Client: The target is a GIY-YIG nuclease family protein from Planctomycetota, possibly a single domain of it: MPAYAYILRCHDGRYYYGSTNDLIRRLALHRAGQVRATKPRLPVELVWFEEFQTPDQARQKERSLKLGRTRRKTIELLIQRFPRDRLAPFA

The starting design is an 86-residue minibinder: SFEEEFNRKLKIPENVEGEDYEIVNDFFNDFLGSIQFEETSPEEIVKEVEEALKDLENSKIPEEIKKEIRKKLEEVLKEMKKLIAQ

Folding the sequences together gives this model.
Amino acid sequence: MPAYAYILRCHDGRYYYGSTNDLIRRLALHRAGQVRATKPRLPVELVWFEEFQTPDQARQKERSLKLGRTRRKTIELLIQRFPRDRLAPFA
Amino acid sequence: SFEEEFNRKLKIPENVEGEDYEIVNDFFNDFLGSIQFEETSPEEIVKEVEEALKDLENSKIPEEIKKEIRKKLEEVLKEMKKLIAQ
Repeated sequence: MPAYAYILRCHDGRYYYGSTNDLIRRLALHRAGQVRATKPRLPVELVWFEEFQTPDQARQKERSLKLGRTRRKTIELLIQRFPRDRLAPFA
Repeated sequence: SFEEEFNRKLKIPENVEGEDYEIVNDFFNDFLGSIQFEETSPEEIVKEVEEALKDLENSKIPEEIKKEIRKKLEEVLKEMKKLIAQ
């Protein structure tokens, strides 16, 4: 079952890291203010995602992005290198 | 490392199946999504875990799974408060 790891850029300049089986549904929840972690930091912008074959793989990617060894510069490079045309369906 | 142990304790329980998996995954994402250990202070983590314990009680998560998650969150909270007190 496909799943996604994703990164949102929040209004305060900090990032949010998540995983989901349904990226469109989860983005709608964020945008509607239904997610406590991002509600006070709206608006949010999807800036990166990766599809995985299983939810566990997506969750593992999410956790790796949160580790202390994953520096902000590394996150910024992932975002910078991500093809912007892949974000258009989620705009 | 501490970050790896923290993440291991907050893994989705292996016995969570089907629709419960997505509900539990959304719960963890609702408070853990903003934590990046290089940028998030221990005090901020304690606050997020305390709020997560409140959210857990009002969640749609089945009670048996809630009990397991509550135990893990309380353990993390105790350890984090011990670290801050040093």

What is the site like?

Consultant: It is rich in positive charge. Target strand residues Y16 to S19 are surrounded by R14, R25, R26, R36, R59, R63 and the stretch from K66 to R72. The binder lays its second helix and the following loop across this surface, flanked by its first and third helices. All structures and binding outcomes here are computed predictions, and none has been measured.

Client: The first trial is E48R. Binder E48, in the third helix, forms a salt bridge with target R36. What happens?

Consultant: Predicted binding is weaker, and no reliable pose emerges. The replacement probably turns attraction to R36 into repulsion. The starting design remains the parent, the best so far, on which the next trial builds.

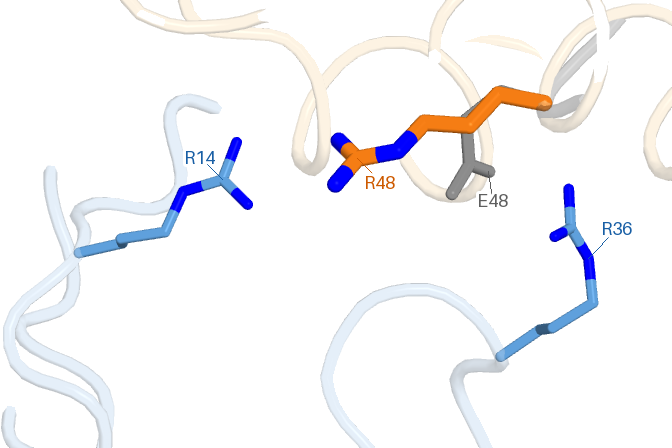
E48R laid onto the parent's pose near target R14 and R36, with the old side chain gray, the new one orange and target residues blue. These views use one predicted model apiece and draw its polar contacts as dashes; a bond that most other predictions lack is treated as absent in the text.

Client: And S34G? This binder loop serine hydrogen-bonds to target R41.

Consultant: Predicted binding is stronger. G34 only grazes the target, but binder E3, N7 and L10 gain backbone-mediated hydrogen bonds with target G68, R63 and R59, respectively. Glycine's small size and flexibility may let the binder settle more closely. S34G joins the parent.

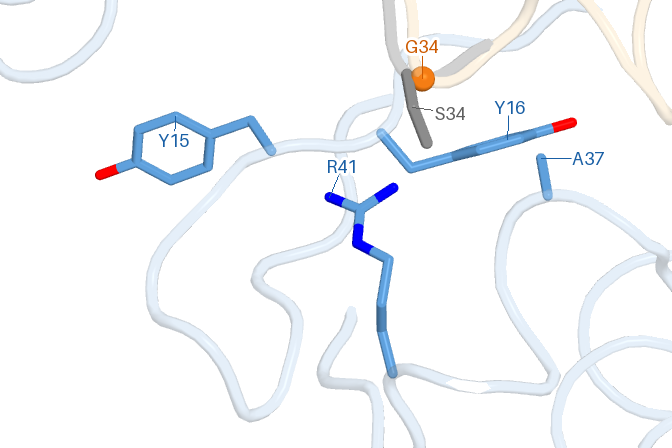
S34G with target Y15, Y16, A37 and R41.

Client: What about E39Q, where the binder's loop glutamate pairs with target R72?

Consultant: It weakens predicted binding. Q39 merely brushes R14 and R72, and binder N29 loses a hydrogen bond to target E62. Glutamine is similar in size but neutral, so the charge seems to matter. E39 stays.

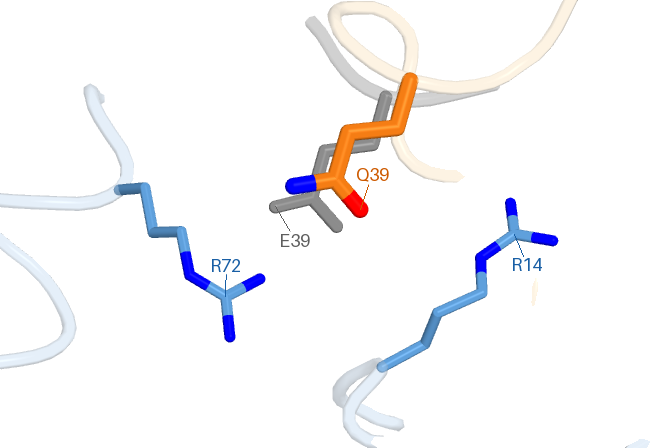
E39Q with target R14 and R72.

Client: Binder L10, in the first helix, hydrogen-bonds through its backbone to target R59. How does L10K fare?

Consultant: Predicted binding is far weaker, with no dependable pose. Lysine could make the same backbone bond, so the likelier trouble is its positive charge near target R63 and K66. The parent keeps leucine.

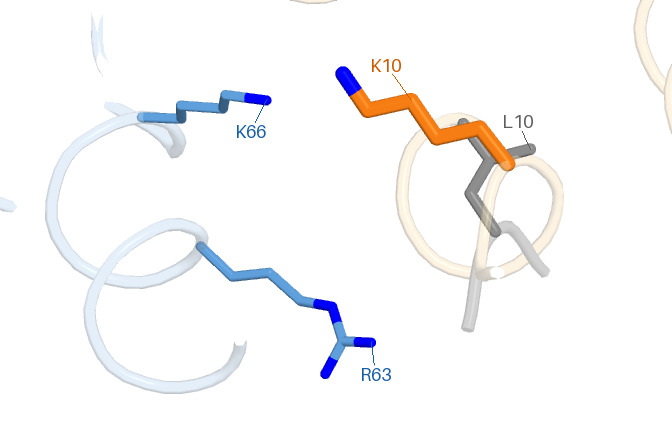
L10K with target R63 and K66.

Client: P13V replaces a binder loop proline that has no consistent target contact. What follows?

Consultant: Much weaker predicted binding, and an uncertain placement. Contacts don't explain this. Proline restricts the backbone and may shape the loop between the first two helices, so it stays.

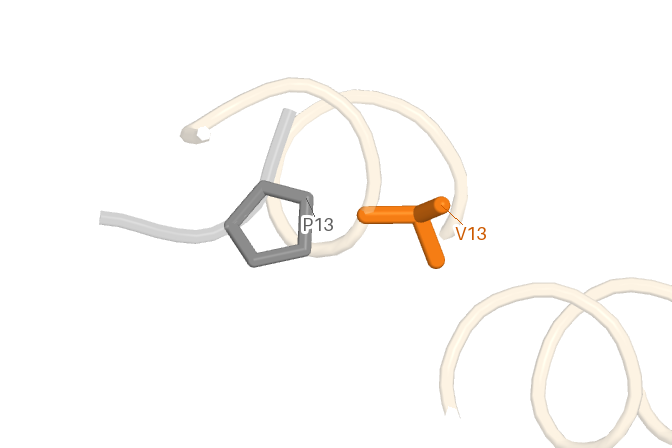
P13V laid onto the parent's pose, with no target residue close enough to draw.

Client: How about E44M? Binder E44, in the third helix, has a salt bridge to target R14.

Consultant: Predicted binding becomes far weaker, and the complex cannot be placed reliably. Methionine has no charge to offer R14, a plausible reason. E44 is retained.

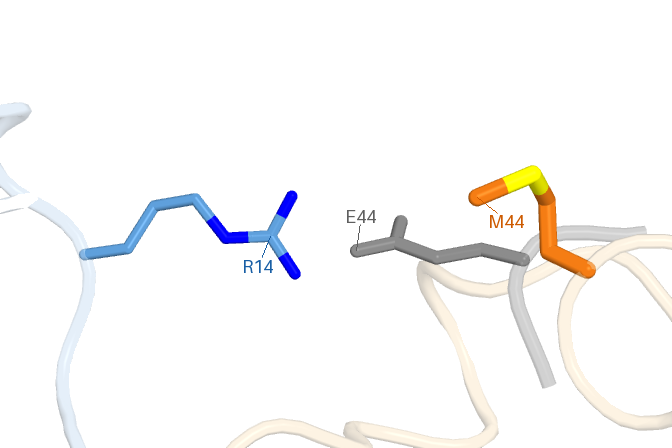
E44M with target R14.

Client: Binder I35, in the loop after the second helix, only skims target K66. What does I35Y do?

Consultant: It makes predicted binding much weaker, leaving no trustworthy pose. The light original contact explains little, though a bulky ring might crowd the target strand or distort the loop. The parent is unchanged.

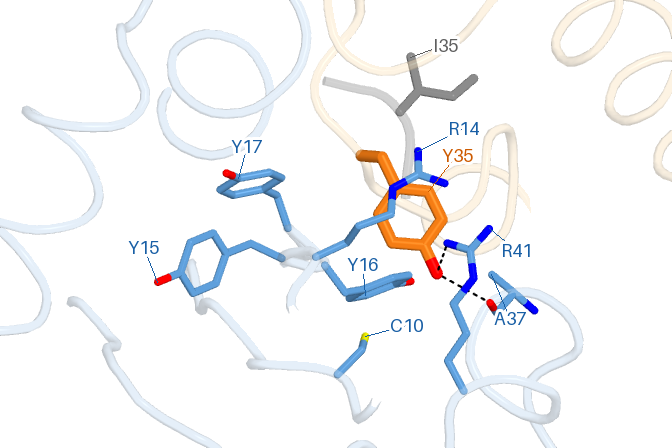
I35Y with target C10, R14, Y15, Y16, Y17, A37 and R41.

Client: Next is E22K. Binder E22, in the second helix, hydrogen-bonds to target T20 and the N21 backbone, rests against N21 and pairs with R25.

Consultant: Predicted binding is far weaker, without a settled pose. Lysine cannot accept hydrogen bonds as a carboxylate does, and probably repels R25. Glutamate stays.

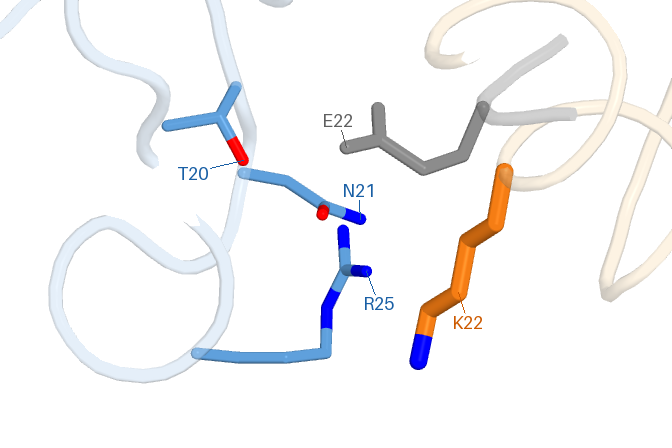
E22K with target T20, N21 and R25.

Client: And N29D? Binder N29, also in the second helix, lies against target G18 and hydrogen-bonds with Y16, the S19 backbone and E62.

Consultant: Predicted binding is far stronger. D29 keeps the Y16 and S19 bonds and adds a salt bridge to target R59. That pairing, with almost no change in size, apparently outweighs the like charge of nearby E62 and the loss of binder L10's backbone bond. N29D is carried forward.

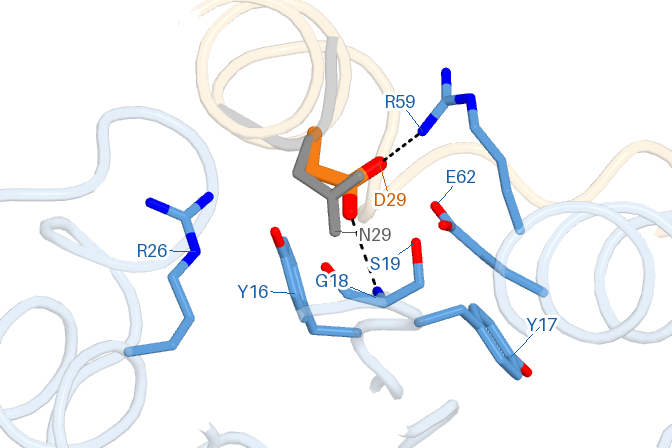
N29D with target Y16, Y17, G18, S19, R26, R59 and E62.

Client: Binder F31, further along that helix, makes only glancing contact with target R36. What comes of F31Y?

Consultant: Stronger predicted binding. Y31 lies against R36, and binder L10 regains its bond to R59, although binder D55 loses its salt bridge to R36. Tyrosine's electron-rich ring and polar tip may suit an arginine neighbor better. The parent takes F31Y.

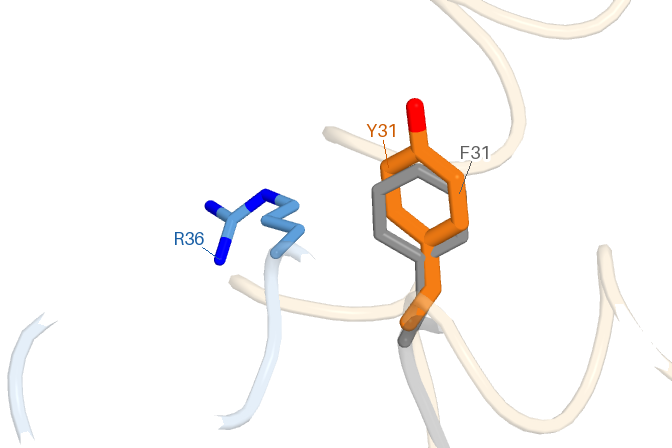
F31Y with target R36.

Client: What of K9V, at a first-helix position with no lasting target contact?

Consultant: Predicted binding is stronger. V9 also stays clear of the target, but binder F6 now packs against target K66 and L67, and binder N7 hydrogen-bonds to R63, while some packing elsewhere is lost. The effect looks indirect, perhaps through a shifted helix or less positive charge. K9V is kept.

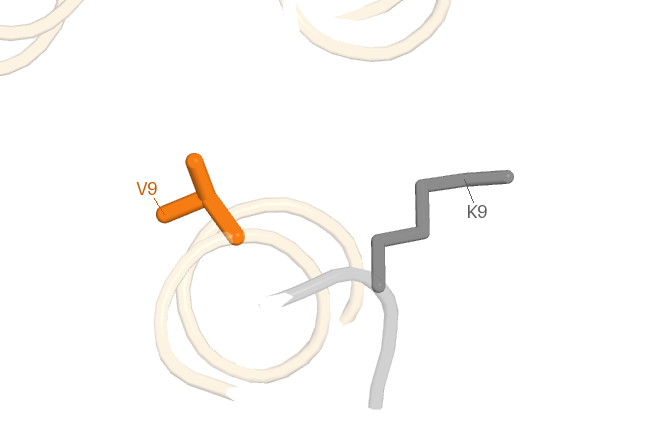
K9V with the old binder laid onto the new pose and no target residue close enough to draw.

Client: Binder L32, in the second helix, makes a backbone hydrogen bond to target K66. Does L32F change anything?

Consultant: Predicted binding is essentially unchanged. F32 makes the same bond, which presumably depends little on the side chain. The parent retains leucine.

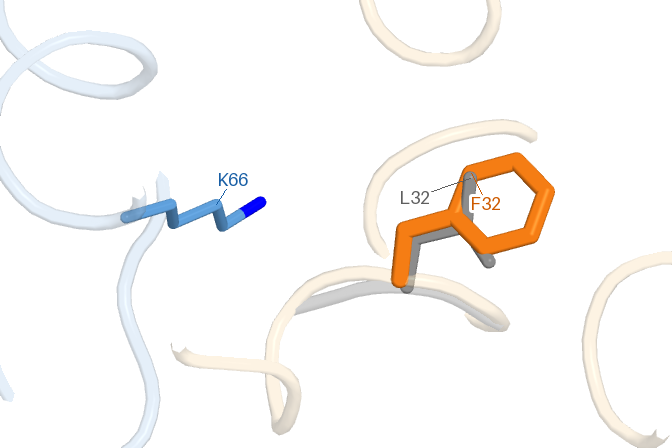
L32F with target K66.

Client: E22L returns to the binder glutamate that contacts target T20, N21 and R25. What is the outcome?

Consultant: Predicted binding is weaker. L22 still rests against N21 but lacks the hydrogen bonds and salt bridge. Binder F6 and L10 also lose packing, though N7 gains contact with target R63. Together with the lysine result, this suggests a need for the carboxylate, so E22 remains.

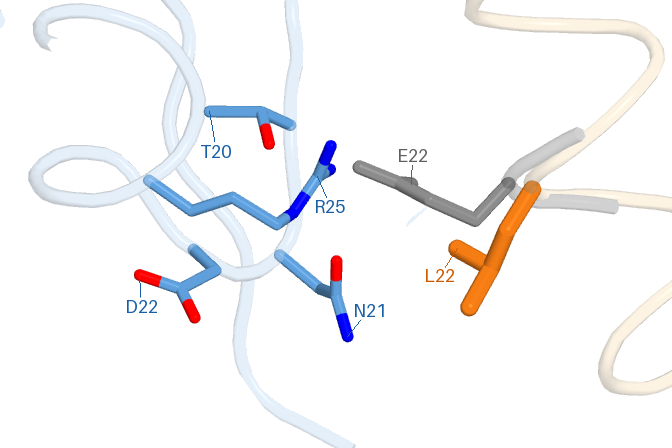
E22L with target T20, N21, D22 and R25.

Client: Binder loop residue E38 sits against target G68. How does E38T do?

Consultant: It gives weaker predicted binding. T38 still touches G68, but binder F6 and L10 lose packing around target K66, while Y21 and F28 gain contacts elsewhere. The local contact offers no explanation, though losing negative charge near target R71 might contribute. E38 stays.

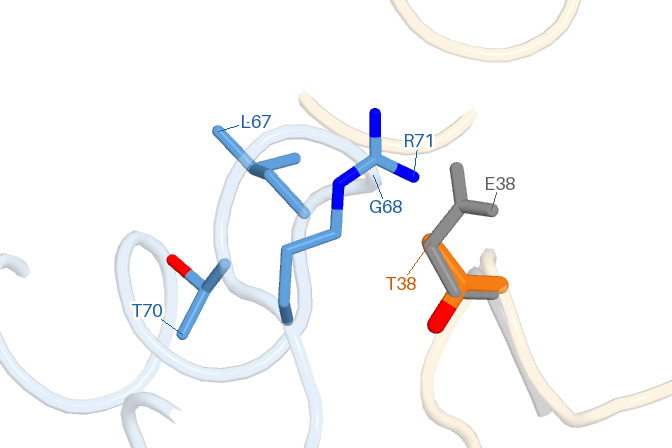
E38T with target L67, G68, T70 and R71.

Client: And E3P? Binder E3, early in the first helix, hydrogen-bonds to the backbone of target G68.

Consultant: Predicted binding is much weaker. P3 scarcely reaches target L67, the G68 bond is gone, and F6 and L10 again lose packing. Proline cannot replace that side-chain bond and may also disturb the helix. It is not adopted.

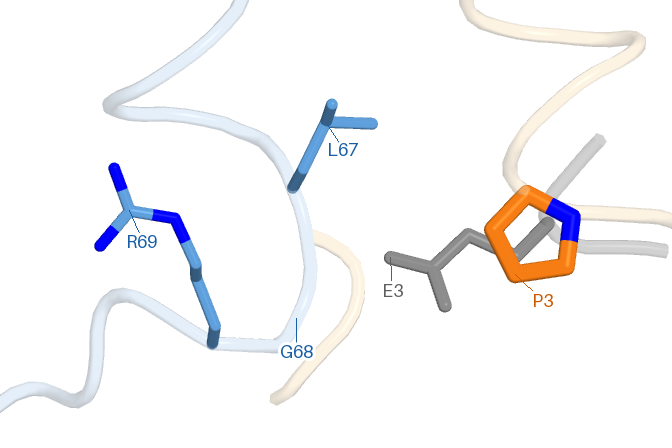
E3P with target L67, G68 and R69.

Client: What about E48Q, at the binder glutamate paired with target R36?

Consultant: Predicted binding comes out far weaker. Q48 has no persistent target contact. Binder Y31 and D55 pick up bonds to R36, but F6 and L10 lose packing. Since both arginine and glutamine fall short here, the negative charge itself is probably needed. E48 stays.

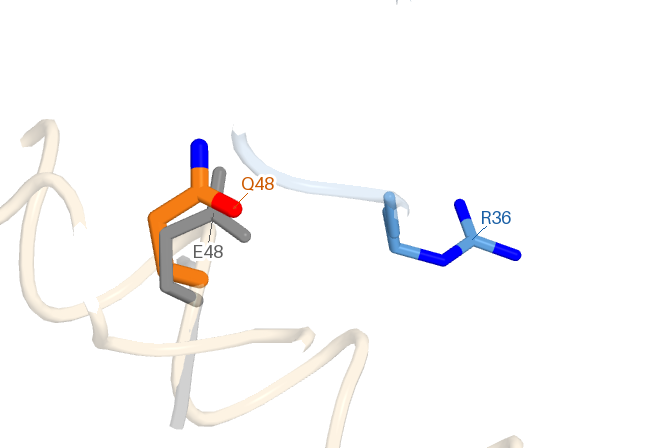
E48Q with target R36.

Client: Binder F6, in the first helix, lies against target K66 and L67. What happens with F6Q?

Consultant: Predicted binding is weaker. Q6 makes no stable contact, and binder E3 and N7 lose their hydrogen bonds, although E38 gains a salt bridge to target R71. The ring probably steadies this helix against leucine and the nonpolar stem of lysine. F6 is retained.

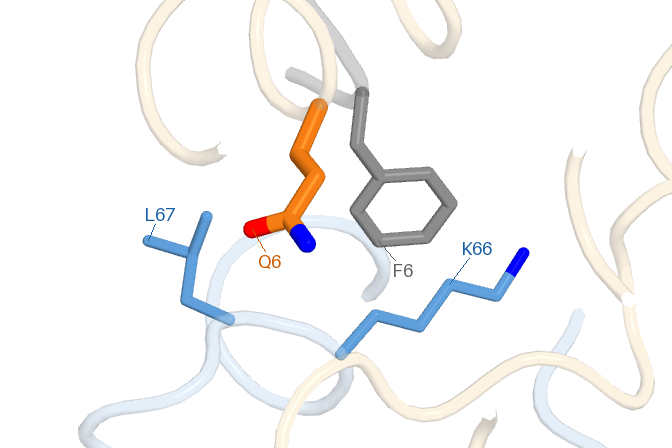
F6Q with target K66 and L67.

Client: Binder E51, in the third helix, both packs against target R36 and forms a salt bridge with it. How does E51D compare?

Consultant: Predicted binding is about the same. D51 preserves both interactions, although binder K47 now sits near the like-charged R36. A shorter acid seems sufficient, but the parent keeps E51.

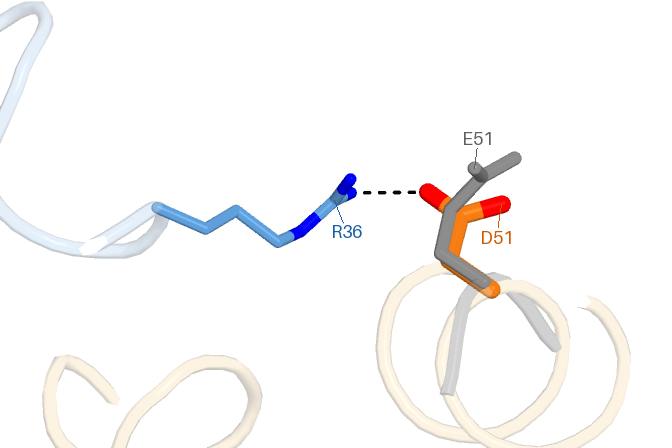
E51D with target R36.

Client: Which design is best overall?

Consultant: The one carrying K9V+N29D+F31Y+S34G, whose predicted binding is far stronger than the starting design's and whose modelled interface is confident: SFEEEFNRVLKIPENVEGEDYEIVNDFFDDYLGGIQFEETSPEEIVKEVEEALKDLENSKIPEEIKKEIRKKLEEVLKEMKKLIAQ

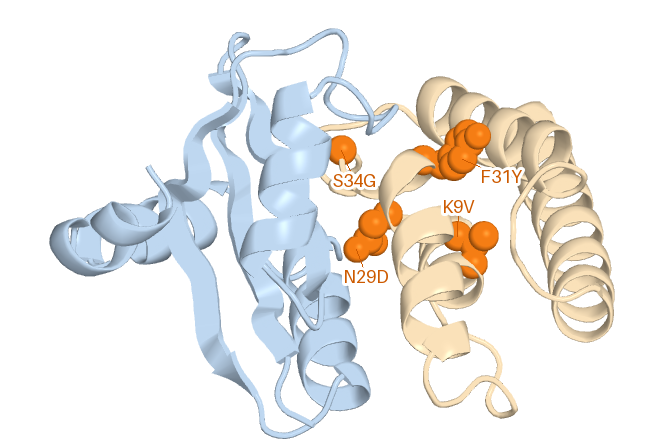
The whole final complex, with the target pale blue, the binder pale orange and side chains that differ from the start as orange spheres.

Client: So what does this target want from a binder?

Consultant: The predictions favor well-placed acids facing its basic residues. Binder D29 pairs with target R59 and, in the final model, K66. E22 pairs with R25, E39 with R72, and E48 with R36, which accepts either acid at position 51. E44 is also favored, although its R14 bridge is absent from the final model. D26 and D30 pair with target R26, but no trial tests them.

Around that core, the predictions favor binder F6 and L10 against the target's K66 region, E3 reaching the G68 backbone, tyrosine at 31 against R36, and glycine at 34. Position 32 bonds through its backbone and tolerates leucine or phenylalanine. Residues with little direct contact matter too: valine is preferred to lysine at 9, and proline to valine at 13.

They argue against positive charge at binder positions 10, 22 and 48, neutral replacements for the acids at 22, 38, 39, 44 and 48, proline at 3, glutamine at 6 and a bulky tyrosine at 35.